# Fitting a nanobody to a glucose-specific IIA component

A methionine, one of an adjacent pair in a loop, gives this site its character: a flexible, greasy side chain on a surface that also carries histidines and acids. The target is the glucose-specific IIA component of the phosphotransferase system (PTS) from Bacillales, and the binder is a 113-residue nanobody.

Target sequence: MLKKLFGKAKKEPVQMPAADGKDILTAYANGEVVSLSEVPDPTFSEKMMGDGIAIKPDEGAIYAPVHAEVIQMSDSMKHAVGLKTVNGVEILIHIGLETVAMKGEGFKQLVKEGENVAKGEKLIEFDLDLVNEKAESTITPLVITNADDSVSSMEKHEGQQGVSGETVILEITAK

Starting binder: EVQLVESGGGVVQPGGSLRLSCVASRIEKGIDSIAWYRQTPGNQRDWLATINSSDKKKYADSVKGRFTVSRDNAKNTVYLQMNSLRPEDTALYYCRDDIRDYWGQGTLVTVSS

None of these binders was made or assayed, so structures and outcomes alike are predictions. Numbering runs sequentially along each chain, without an antibody scheme. Edited residues always belong to the binder, and each mutant is built on and compared with the baseline, the best design so far.

## Mutant 1

The predicted affinity with Arg26 to Glu and Gly30 to Pro trails that of the baseline. In CDR1, Arg26 has no lasting contact and Gly30 only grazes the target's Gln72. The mutant cannot be placed reliably, so contacts do not explain the loss.

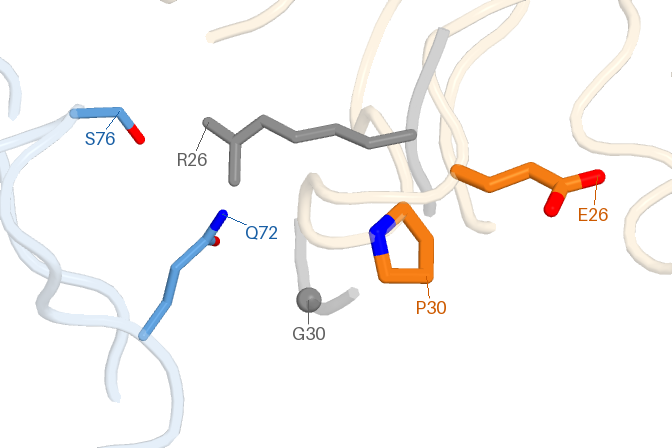
Gly30 to Pro and Arg26 to Glu overlaid on the baseline pose, with old side chains gray, new ones orange, and target Gln72 and Ser76 blue. Dashes in these pictures mark polar contacts in a single prediction; the text goes by what most predictions agree on, which may be fewer bonds.

## Mutant 2

Ile99 to Val leaves the nanobody a weaker predicted binder. This CDR3 isoleucine rests against the target's Met49, Met77 and Leu92, while its backbone hydrogen-bonds to His79. With valine, no dependable binding mode emerges. Being a carbon shorter, it probably fills this hydrophobic patch less well.

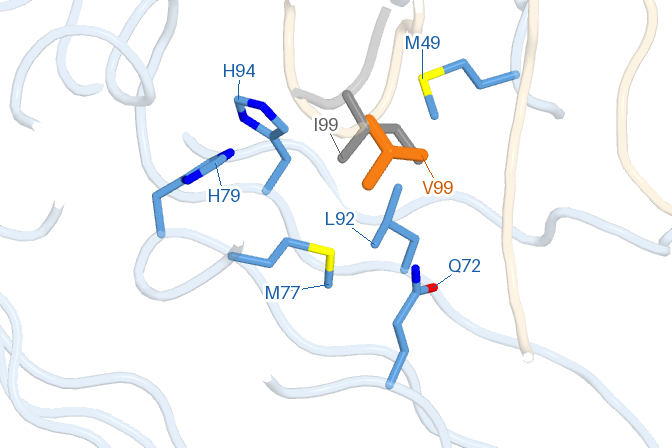
Ile99 to Val among target Met49, Met77, His79 and Leu92.

## Mutant 3

The Arg96 to Lys substitution is about neutral for predicted affinity. Arginine at this CDR3 position brushes the target's Thr43, and lysine, keeping the charge, brushes Asp41 too. The binder's Ile99 gains a backbone hydrogen bond to target His94, and its Tyr102 meets target Val100, without evident benefit. The baseline stays.

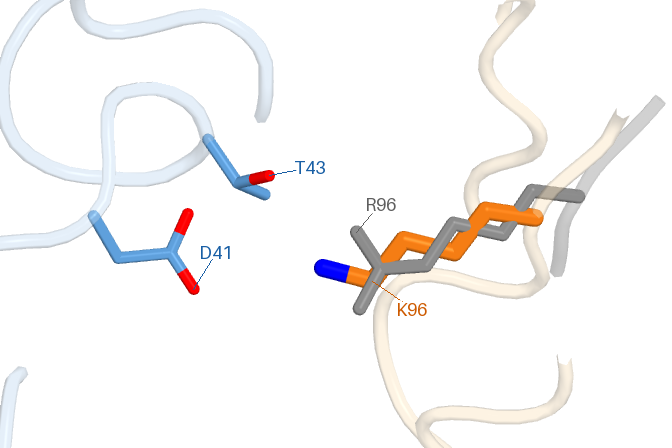
Arg96 to Lys beside target Asp41 and Thr43.

## Mutant 4

Let's talk about Ser54 to Val with Asp101 to Tyr. The pair hurts predicted binding. Ser54, in CDR2, hydrogen-bonds to the backbone of target Thr145 and touches Asn146, while Asp101, in CDR3, lies against target Val100. Valine removes a hydroxyl and tyrosine adds bulk, but the mutant's placement is uncertain and either could be responsible.

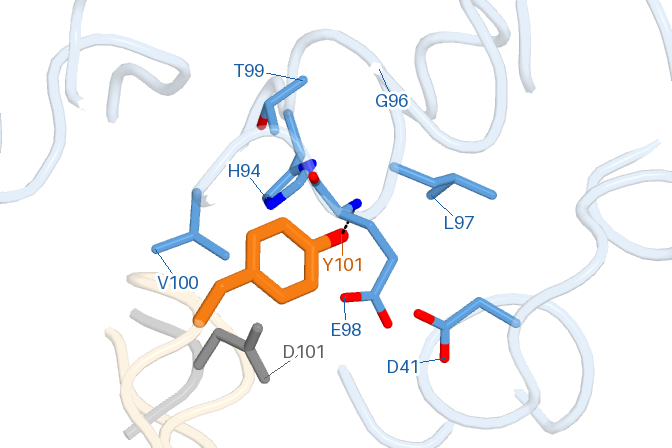
Asp101 to Tyr near target His94 and Val100.

## Mutant 5

With Ser33 to Lys and Thr50 to Leu, computed affinity falls far behind the baseline's. Ser33 in CDR1 sits against target Met49, and Thr50 in CDR2 against target Met48. The mutant finds no convincing fit, perhaps because longer side chains crowd the methionine loop.

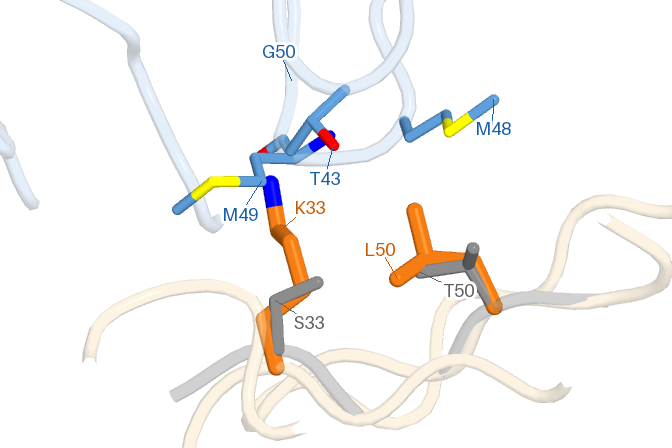
Ser33 to Lys and Thr50 to Leu overlaid on the baseline pose, by target Met48 and Met49.

## Mutant 6

Ser54 to Asp with Arg100 to Ser yields a binder expected to be weaker. The first edit puts a charge where a hydroxyl bonds to the backbone of target Thr145. The second shortens a CDR3 side chain lying on target Met77. Both are plausible costs, though the new contacts cannot be assigned.

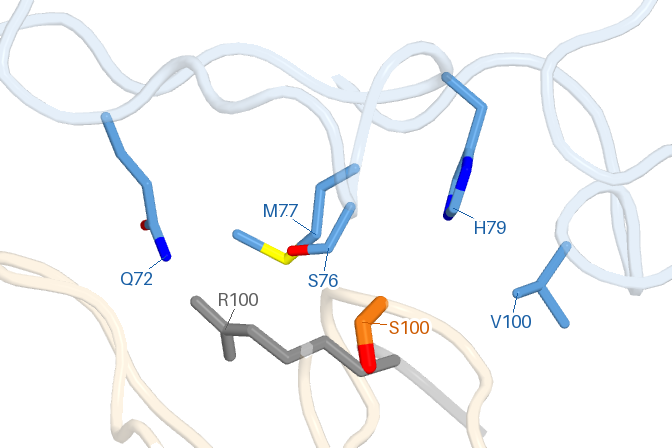
Arg100 to Ser near target Gln72, Ser76 and Met77.

## Mutant 7

The Asn52 to His substitution reduces predicted affinity. Asn52, in CDR2, hydrogen-bonds to the backbone of target Thr145. A bulkier ring may not suit that spot, although there is no trustworthy mutant structure to check.

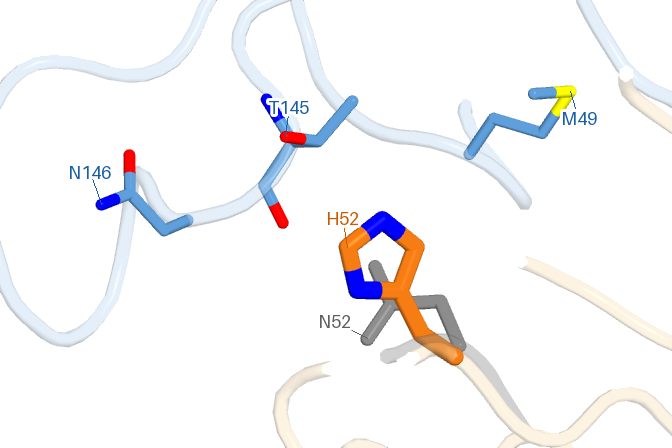
Asn52 to His near target Met49, Thr145 and Asn146.

## Mutant 8

Consider Thr50 to Ile. It hurts modelled binding and leaves the binder's position unresolved. Threonine touches target Met48, so a greasier residue might seem a natural match. The result suggests that threonine's smaller size or its hydroxyl matters more.

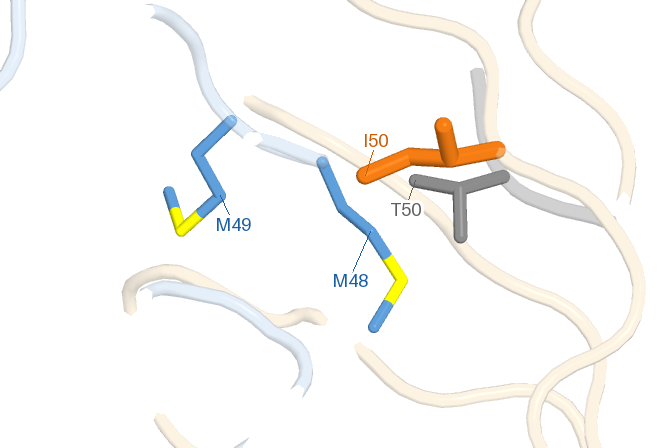
Thr50 to Ile beside target Met48 and Met49.

## Mutant 9

The predicted affinity conferred by Ser54 to Ile trails the baseline's. Isoleucine's side chain cannot reproduce serine's hydrogen bond to the backbone of target Thr145, and no reliable complex appears. This single edit suggests that the position prefers something small and polar. The starting design is still the baseline.

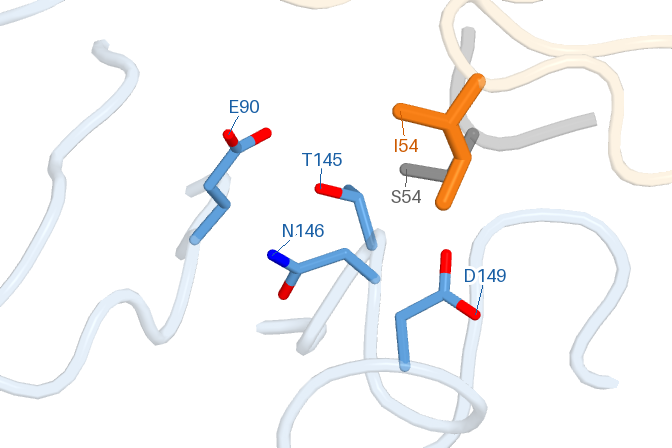
Ser54 to Ile near target Thr145, Asn146 and Asp149.

## Mutant 10

Lys56 to Ser with Lys57 to Gly makes the nanobody a stronger predicted binder. In CDR2, Lys56's salt bridge to target Asp148 becomes a serine hydrogen bond, while position 57 has no steady partner before or after. The binder's Ile31 gains packing against target Gly82 and Glu90, and its Ser53 bonds to Glu90, though its Lys58 loses a bond to the backbone of target Glu46.

Trimming the loop may let the binder settle more favorably, but the credit cannot be divided. Both edits enter the baseline.

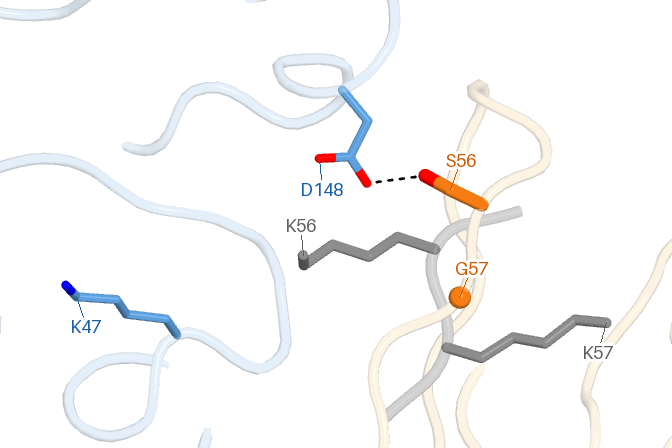
Lys56 to Ser and Lys57 to Gly with target Lys47 and Asp148.

## Mutant 11

The Asp98 to Leu substitution enhances predicted affinity. Aspartate at this CDR3 position lies against target Thr43 and Met49, and leucine extends that packing to Met48. Burying a charge against methionine is costly, so a hydrocarbon of similar shape probably suits the spot better.

Elsewhere, binder Ser56 switches its bond from target Asp148 to Asp149, and binder Ile31 and Asp101 lose packing against target Glu90 and Val100, respectively. Leu98 is carried forward.

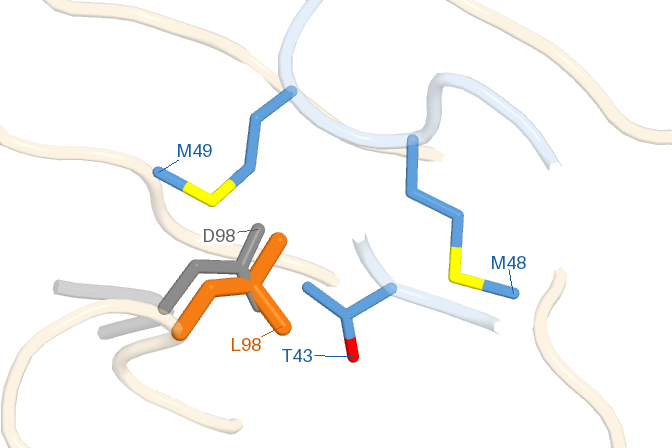
Asp98 to Leu beside target Thr43, Met48 and Met49.

## Mutant 12

Let's talk about Gly30 to Phe with Asn52 to Asp. Together they weaken predicted binding. Glycine skims target Ile71 and Gln72, whereas phenylalanine finds no stable partner. Asp52 touches target Thr145 and Asn146 but lacks asparagine's bonds to the Met49 and Thr145 backbones, plausibly because a carboxylate cannot donate hydrogen bonds. The binder's Ile31 and Ser33 also lose packing, and new CDR3 hydrogen bonds do not compensate.

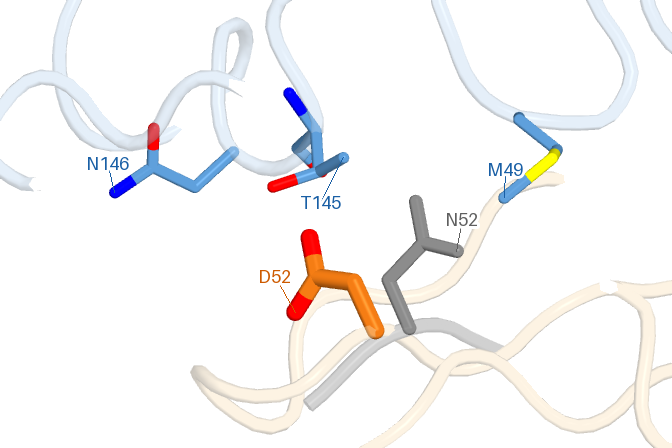
Asn52 to Asp near target Met49, Thr145 and Asn146.

## Mutant 13

The predicted affinity conferred by Lys58 to Arg and Asp101 to Glu far exceeds the baseline's. In CDR2, Arg58 keeps lysine's salt bridge to target Asp148 and shifts its packing from Met49 to Gly50. Where Asp101 hardly reaches target Val100, Glu101 rests against it and hydrogen-bonds to His94.

Binder Asn52 gains a bond to target Asp149, while binder Glu28 and Ile99 lose contact with target Ser76 and Leu92, respectively. Both edits preserve charge and add reach, which may explain the gain, though neither is tested alone. Both join the baseline.

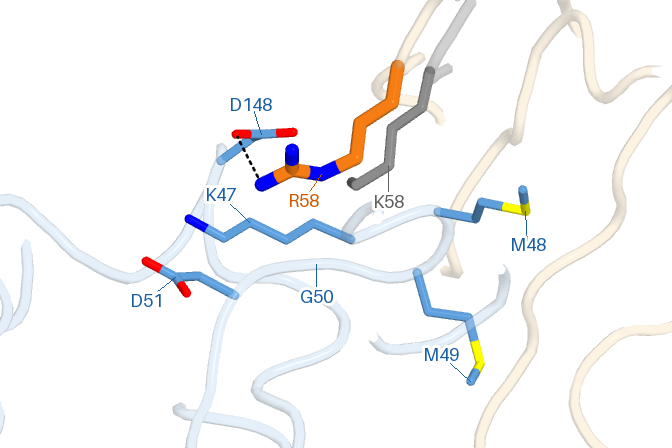
Lys58 to Arg near target Met49, Gly50 and Asp148.

## Mutant 14

Ser33 to Val with Asn52 to Ser leaves an about equally good binder in the prediction. Position 33 trades target Met49 for Thr145, and Ser52 gives up the bond to target Asp149 for glancing contacts. Binder Ile31 also slips off target Gly82 and Leu92. Asparagine's bond thus seems dispensable, at least alongside Val33. Neither edit is kept.

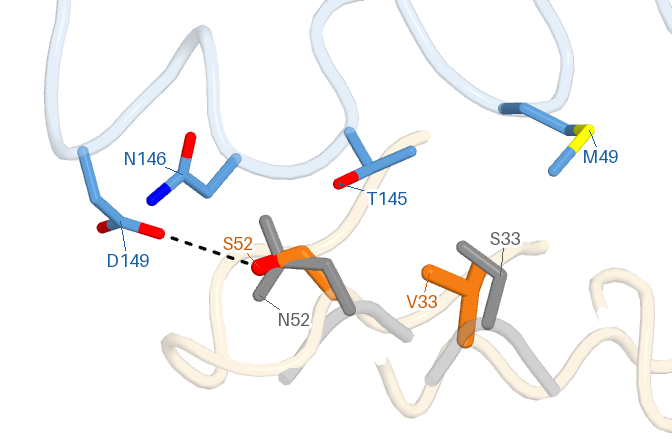
Asn52 to Ser and Ser33 to Val with target Met49, Thr145 and Asp149.

## Mutant 15

The Ser53 to Leu and Arg100 to Leu substitutions are together roughly neutral for computed affinity. In CDR2, position 53 exchanges a hydrogen bond to target Glu90 for packing against Ile71 and Gln72. Leu100 loses arginine's bond to target Gln72 and its contact with Met77.

The binder shifts, its Ile31 sheds packing, and its Ser54 takes over the bond to target Glu90. Gains and losses appear to cancel, and the baseline stands.

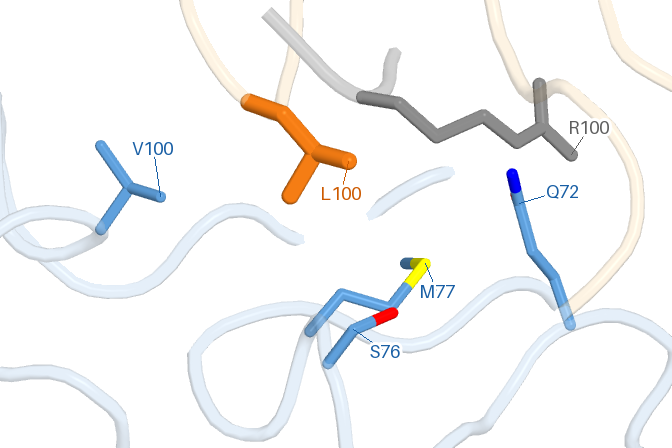
Arg100 to Leu near target Gln72, Ser76, Met77 and Val100.

## Mutant 16

Consider Ser54 to Pro. It hurts predicted binding. Serine now rests against target Asp149, whereas proline makes no lasting contact. Despite some new contacts elsewhere, binder Asn52 loses its bond to Asp149, and binder Ile31 and Leu98 leave target Gly82 and Met48, respectively. Proline is nonpolar, like the isoleucine tried earlier, and its rigid ring may also reshape the loop.

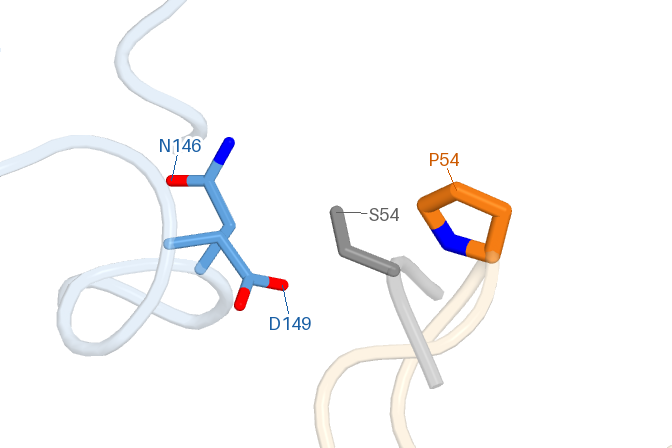
Ser54 to Pro beside target Asn146 and Asp149.

## Mutant 17

With Lys29 to Leu and Asn52 to Asp, expected affinity trails the baseline's. Position 29, in CDR1, loses only a faint contact with target Gln72. Asp52 touches target Thr145 but replaces the bond to Asp149 with a negative charge close to both Asp148 and Asp149. Hydrogen bonds form elsewhere, while binder Ile31 loses much of its packing. Repulsion is a likely contributor, though this pair does not isolate it.

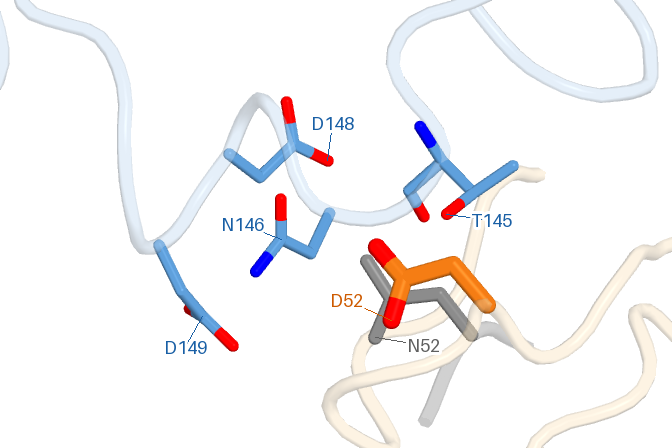
Asn52 to Asp near target Thr145, Asp148 and Asp149.

## Mutant 18

Ser56 to Asp with Arg96 to Val leaves a far weaker predicted binder. Asp56 gives up serine's bond to target Asp149, touches Asn146 and bonds to the backbones of Ala147 and Asp148, but its charge sits close to the target's two aspartates. Val96 loses a light touch on target Thr43.

Binder Asn52 and Glu101 also lose their bonds to target Asp149 and His94, respectively. Repulsion may outweigh the new contacts, and removing Arg96 may unsettle CDR3.

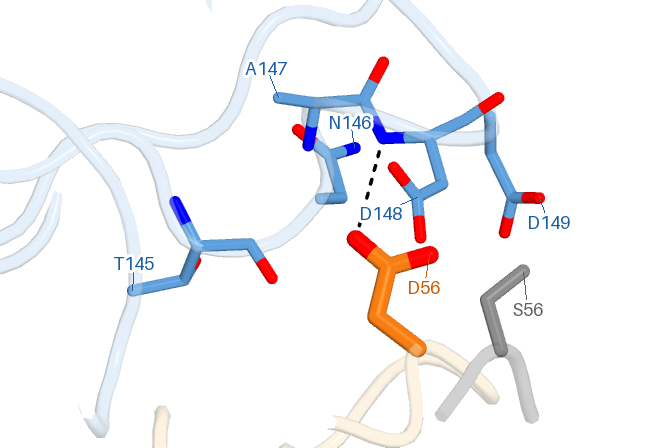
Ser56 to Asp near target Asn146, Ala147, Asp148 and Asp149.

## What this target wants

The best design is mutant 13, predicted to bind far better than the start, with a confidently modelled interface. It carries Lys56 to Ser, Lys57 to Gly, Lys58 to Arg, Asp98 to Leu and Asp101 to Glu.

Final binder: EVQLVESGGGVVQPGGSLRLSCVASRIEKGIDSIAWYRQTPGNQRDWLATINSSDSGRYADSVKGRFTVSRDNAKNTVYLQMNSLRPEDTALYYCRDLIREYWGQGTLVTVSS

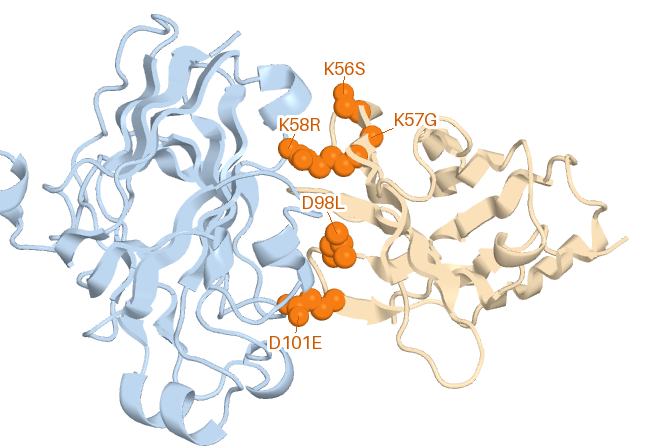
The final complex, with the target pale blue, the binder pale orange, and side chains changed from the start as orange spheres.

The predictions favor well-fitted hydrophobic packing. The target's Met48 and Met49 are covered by the binder's Leu98, framework Trp47, and compact Ser33 and Thr50. Binder Ile99 lies on target Met77, and binder Ile31 against target Ile71, Gly82, Leu92 and Thr145.

Facing the target's acidic Glu90 and Asp149, they favor small, neutral, polar residues at binder positions 52, 54 and 56, with serine workable at 53. Ser56 is favored together with Gly57. Long charged side chains are also favored as a pair: Arg58 reaching target Asp148, and Glu101 reaching target His94.

The predictions disfavor shortening Ile99 to valine, and placing isoleucine at 50, histidine at 52, or isoleucine or proline at 54. On the evidence of paired edits, they also argue against long side chains at 33 and 50 together, and against aspartate at 52, 54 or 56, where the target is already negative.